The starting design is a 124-residue nanobody modelled against the sulfurtransferase TusA from Micrococcales.

Target sequence: MSTPGACGASDGGSTGRSPTGEPSVVEESSVEESPTTVDARGARCPMPVIMVARAAASLPGGSLVTLIATDPAARHDVPAWARIRGHVVVDDSPAPSRPDEVRITVRLSEHG

Starting nanobody: EVQLVESGGGLVRAGGSLRLSCAASLRFDPDNFIVVGWFRQDPGKEREFVAAIIVNVDSTSYPDSVKGRFTISKDNARNAVYLQMNNLKPEDTAVYYCAVFVEYSDSRELYEYWGQGTQVTVSS

Backbone model:
Amino acid sequence: MSTPGACGASDGGSTGRSPTGEPSVVEESSVEESPTTVDARGARCPMPVIMVARAAASLPGGSLVTLIATDPAARHDVPAWARIRGHVVVDDSPAPSRPDEVRITVRLSEHG
Amino acid sequence: EVQLVESGGGLVRAGGSLRLSCAASLRFDPDNFIVVGWFRQDPGKEREFVAAIIVNVDSTSYPDSVKGRFTISKDNARNAVYLQMNNLKPEDTAVYYCAVFVEYSDSRELYEYWGQGTQVTVSS
């Protein structure tokens, strides 16, 4: 029975711990960056969707947030989250060089 | 001020079963985004993901280490989530924690709540 959201059912038991995330050591107030990227590689569901939801909380409406994940369940979970919250998935195509990675970009709803 | 109460832990022989319960004071309102997870922690190790359910859509997930042995389920009437653990092994010995992640319909804040944990001990 291929039921929805079966984490760990996908082929390819990749080790999830990619390079350590680099904490921000220096803050430069004069530089504003592009849309936020949430690196959830190695995290299993539900953590990727939780991580993107948490990042979204600190961003203004209309912002773009891109999730990068290796757990295929994120492909289902993140759009489900976006639908419930009124956000819009604007891109879910994987990078050509990393076809096994889930890459989803969401535009956050305006204030409610 | 969401309260989570875990129960159902205990001592069981290898091969046995336990059913953990997580009762939440939070109503599982379909207008909110709600994830309930079970995590465990062995002494001296980091907390490990065990099972989760996205309550809104009944999407469930498990790591390979518990595949086919553990099942997470929910009971909307009781605002409770269960973890059925079958074919338990000594390696499953740990403190098991319930966690709730909720995004309320009128906020983009993600709230995170944890229970106090329930001990599961599997003897060989």

Numbering runs sequentially along each chain, without an antibody scheme. The binder's Phe33, Val35, Phe49 and Phe101 cover a hydrophobic patch that includes the target's Pro46, Val49, Ile50 and Trp81. CDR2 meets the target's Asp77, while CDR3 forms salt bridges with its Arg54 and Arg85.

All structures and binding outcomes here are computed, and none has been measured. Each round swaps residues in the incumbent, the best design so far.

## Round 1: positions 61, 103 and 108

With aspartate in place of Ser61, lysine in place of Glu103 and serine in place of Arg108, predicted affinity drops sharply. No reliable pose emerges. Glu103 pairs with the target's Arg85, so lysine may bring repulsion, but the other swaps also replace hydrogen-bonding residues.

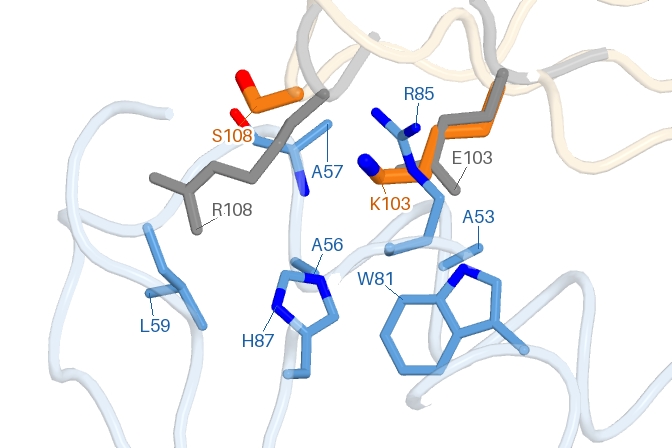
Ser108 and Lys103 overlaid on the earlier pose near the target's Leu59 and Arg85, with old side chains gray, new ones orange and target residues blue. Each close-up shows one of several predicted models, with close polar atoms joined by dashes; the description keeps to bonds found in a majority of the models.

## Round 2: position 54

Valine in place of Ile54 leaves an about equally good binder in the model. Both rest against the target's Asp77, suggesting that isoleucine's extra carbon adds little.

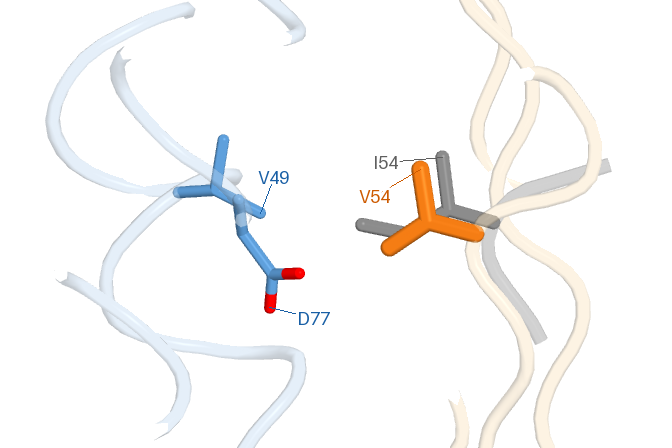
Valine in place of Ile54, with the target's Val49 and Asp77.

## Round 3: positions 32 and 61

Glutamate in place of Asn32 with threonine in place of Ser61 is predicted to be binding-neutral. Position 32 still only grazes the target. Threonine loses serine's hydrogen bond to the target's Cys45 backbone but adds contact with Cys7, perhaps an even trade.

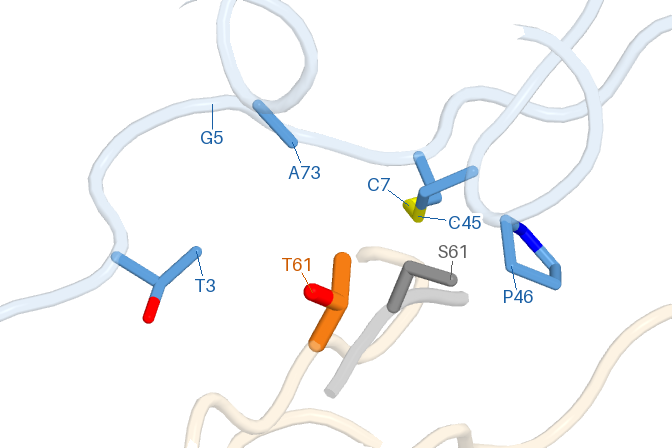
Threonine in place of Ser61, with the target's Cys7 and Cys45.

## Round 4: positions 31, 61 and 110

The variant with methionine in place of both Asp31 and Ser61, and aspartate in place of Leu110, is predicted to bind far more weakly than the incumbent. Its pose is uncertain. Leu110 covers the target's Ile50, where a charge could be costly, though no swap is isolated.

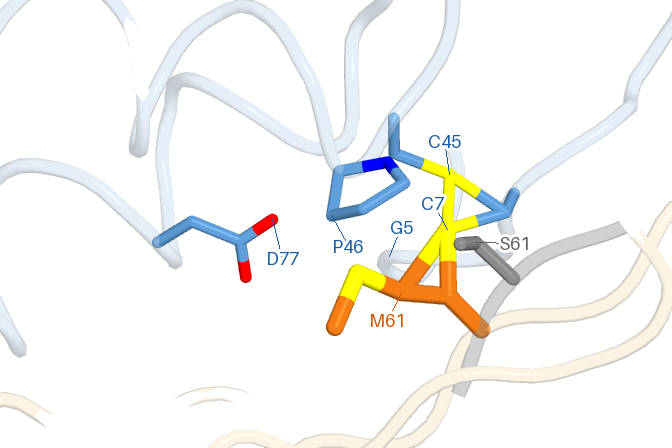
Methionine in place of Ser61, with the target's Cys7, Cys45 and Pro46.

## Round 5: positions 33, 56 and 103

Predicted affinity falls steeply with lysine in place of Phe33, isoleucine in place of Asn56 and tyrosine in place of Glu103. The variant has no trustworthy pose. Losing phenylalanine's contacts with the target's Val49, Trp81 and Ile84 is one plausible cause.

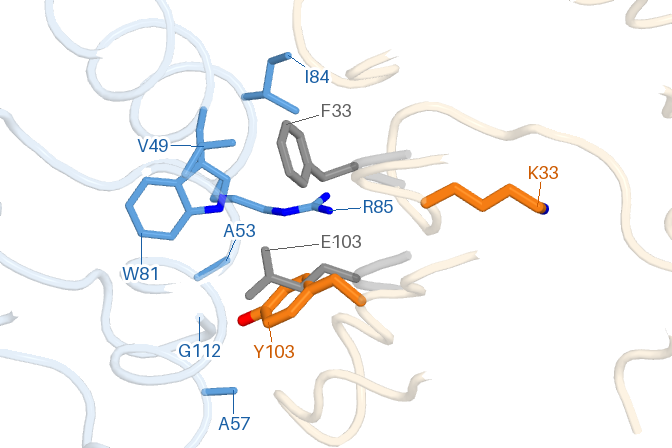
Lys33 and Tyr103, with the target's Val49, Trp81, Ile84 and Arg85.

## Round 6: position 105

Leucine in place of Ser105 leaves predicted binding about where it was. Either residue merely brushes the target's Arg85, so the added hydrophobic surface probably has little to cover.

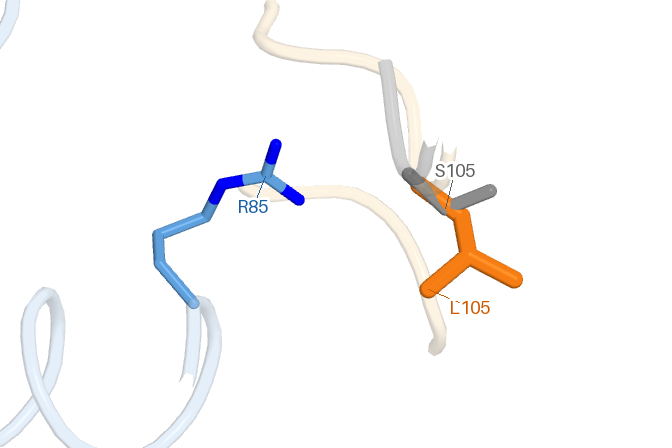
Leucine in place of Ser105, with the target's Arg85.

## Round 7: positions 59 and 101

Glycine in place of Ser59 with leucine in place of Phe101 is computed to be roughly neutral. The hydrogen bond to the target's Asp77 disappears, while leucine still touches its Ile50. The pose shifts, and new CDR2 contacts with the target's His76 and Cys7 may compensate.

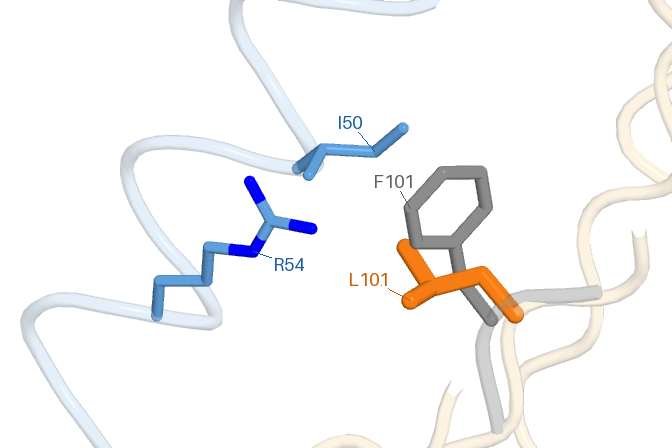
Leucine in place of Phe101, with the target's Ile50 and Arg54.

## Round 8: positions 103 and 105

The variant with tyrosine in place of Glu103 and alanine in place of Ser105 is a far weaker predicted binder than the incumbent. No dependable pose results. Since position 105 tolerates leucine, suspicion falls on tyrosine, which may fit poorly between the target's Trp81 and Arg85.

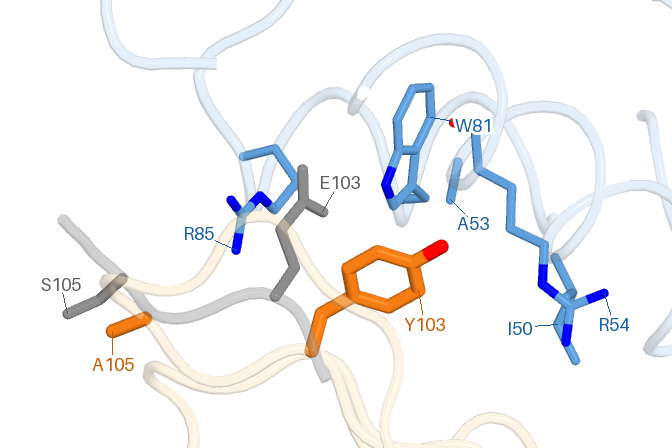
Tyr103 and Ala105, with the target's Trp81 and Arg85.

## Round 9: positions 101 and 103

With tryptophan in place of Phe101 and serine in place of Glu103, predicted affinity goes up. The larger ring stays on the target's Ile50. Serine gives up the salt bridge but hydrogen-bonds to the target's Arg85, and the binder's Arg108 gains contacts with the target's Ala56 and Gly112. Neither swap earns sole credit, but the salt bridge appears dispensable. This variant becomes the incumbent.

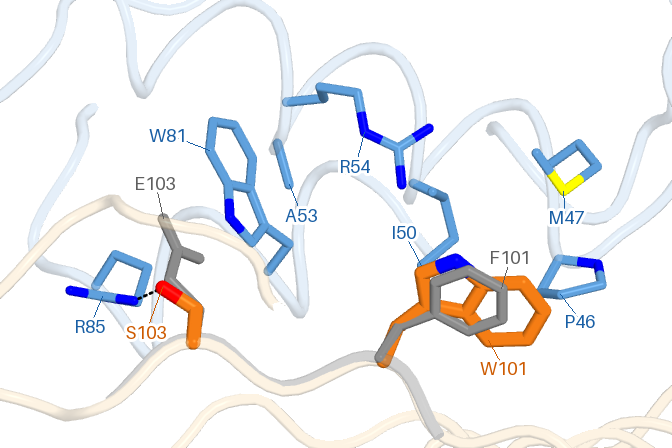
Trp101 and Ser103, with the target's Ile50, Trp81 and Arg85.

## Round 10: positions 56, 59 and 104

Proline in place of Asn56, arginine in place of Ser59 and phenylalanine in place of Tyr104 make a stronger predicted binder. Arginine turns a hydrogen bond with the target's Asp77 into a salt bridge, a plausible but unisolated cause. Proline keeps contact with the target's Ile84, and phenylalanine keeps the backbone hydrogen bond to its Arg85. All three carry forward.

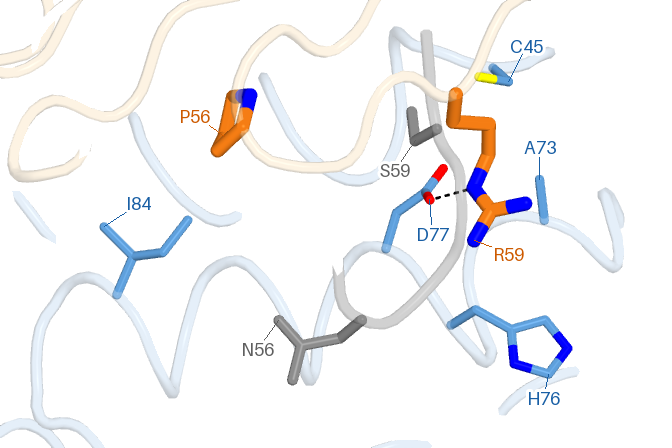
Arg59 and Pro56, with the target's Asp77 and Ile84.

## Round 11: position 103

Arginine in place of Ser103 is a large loss for predicted binding. It reaches the backbone of the target's His111 and Gly112 but puts positive charge beside its Arg85. The pose shifts and two hydrogen bonds near CDR2 break. Repulsion and bulk could both contribute, consistent with the earlier lysine and tyrosine variants.

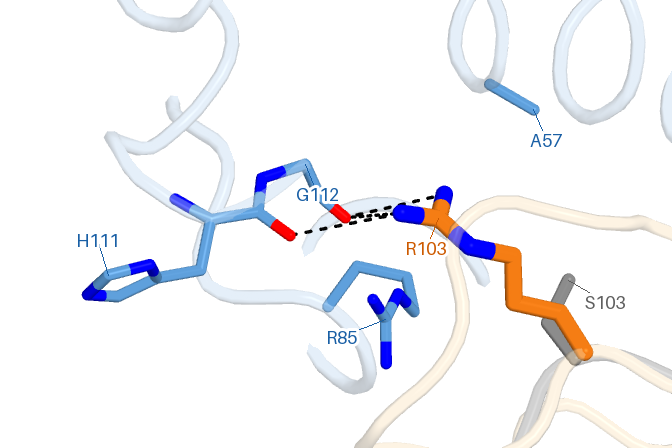
Arginine in place of Ser103, with the target's Arg85, His111 and Gly112.

## Round 12: position 58

The variant with glycine in place of Asp58 is predicted to bind much like the incumbent. Aspartate has no lasting target contact, and glycine scarcely reaches the target's Gly5, so little is at stake.

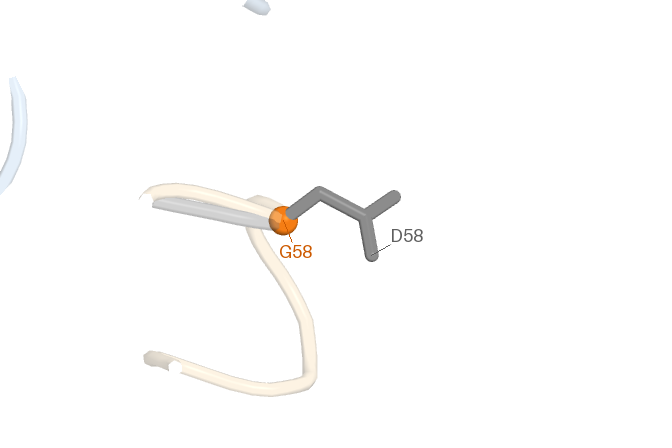
Glycine in place of Asp58, with the old binder overlaid on the new pose and no target residue near enough to draw.

## Round 13: positions 33, 61 and 110

Predicted affinity plunges with tyrosine in place of Phe33, alanine in place of Ser61 and arginine in place of Leu110. Tyrosine adds contacts, but alanine loses the hydrogen bond to the target's Cys45. Arginine abandons leucine's contacts with the target's Ala53 and Arg54, possibly repelled by the latter. The pose shifts, and the binder's Arg108 loses part of its hold.

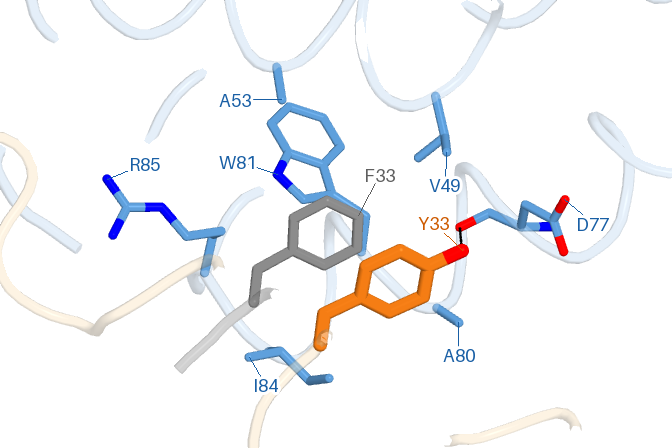
Tyrosine in place of Phe33, with the target's Val49, Asp77, Trp81 and Ile84.

## Round 14: positions 105 and 107

Glutamate in place of Ser105 and threonine in place of Ser107 leave a comparable predicted binder. Glutamate stays peripheral, forming no salt bridge. Position 107 hydrogen-bonds to the target's Arg85 through its backbone, which threonine preserves.

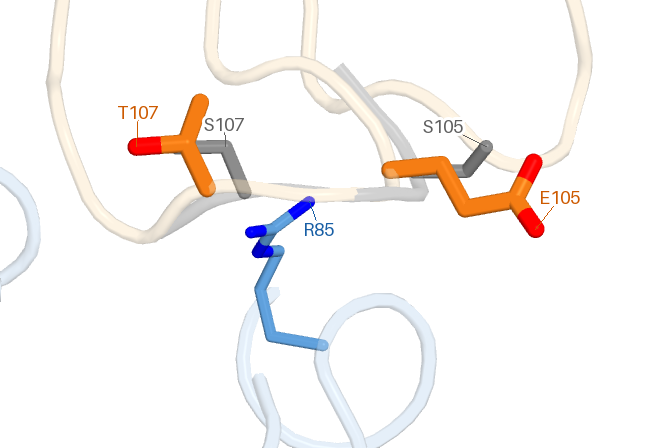
Glu105 and Thr107 near the target's Arg85, with the old binder overlaid on the new pose.

## Round 15: position 52

Lysine in place of Ala52 is a gain for predicted binding. It trades contact with the target's Pro46 for Cys45 and adds a second salt bridge to its Asp77, the likely benefit. The pose shifts, bringing the binder's Phe39 onto the target's Pro46 and costing the binder's Ser61 its hydrogen bond. This becomes the incumbent.

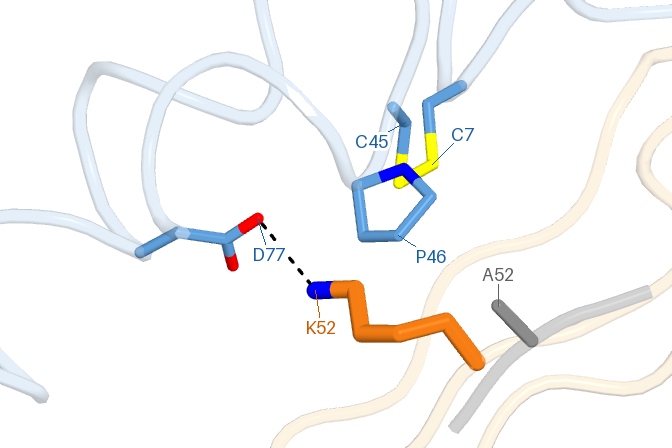
Lysine in place of Ala52, with the target's Cys45, Pro46 and Asp77.

## Round 16: positions 59, 107 and 108

The variant with threonine in place of Arg59, tryptophan in place of Ser107 and aspartate in place of Arg108 is predicted to bind far more weakly than the incumbent. Threonine loses the salt bridge to the target's Asp77, while tryptophan keeps its backbone bond. In a shifted pose, aspartate pairs with the target's Arg85 but forfeits arginine's hydrogen bonds to the target backbone. Either lost arginine could matter.

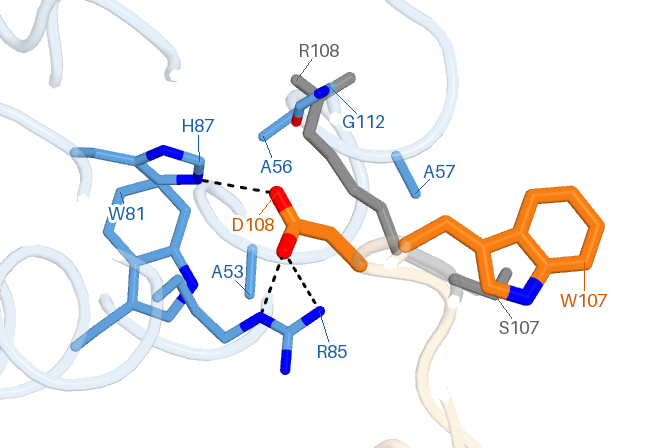
Asp108 and Trp107, with the target's Ala56, Ala57, Arg85 and Gly112.

## What the target wants

The best design, from round 15, carries Lys52, Pro56, Arg59, Trp101, Ser103 and Phe104. It has a confidently modelled interface and far stronger predicted binding than the start.

Final nanobody: EVQLVESGGGLVRAGGSLRLSCAASLRFDPDNFIVVGWFRQDPGKEREFVAKIIVPVDRTSYPDSVKGRFTISKDNARNAVYLQMNNLKPEDTAVYYCAVWVSFSDSRELYEYWGQGTQVTVSS

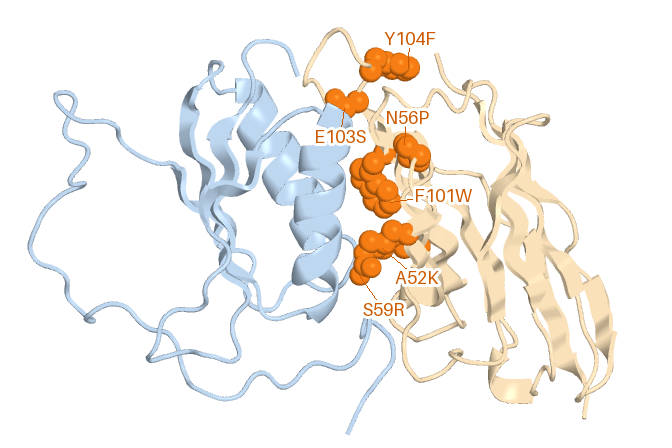
The final complex, with the target pale blue, the binder pale orange and changed side chains as orange spheres.

The predictions favor long, positive side chains at binder positions 52 and 59, facing the target's Asp77. They favor hydrophobic cover from Phe33, Phe39, Phe49, Trp101 and Leu110 over the target's Pro46, Val49, Ile50 and Trp81. The binder's Arg108 seems worth keeping for its bonds to the target backbone, and its Glu112 pairs with the target's Arg54, though that pairing is untested.

Beside the target's Arg85, the predictions favor small, polar serine at binder position 103 and disfavor positive or aromatic replacements. Charges at binder positions 33 and 110 also look risky, although those swaps never occur alone. Peripheral binder positions 32, 58 and 105 tolerate change with little predicted reward.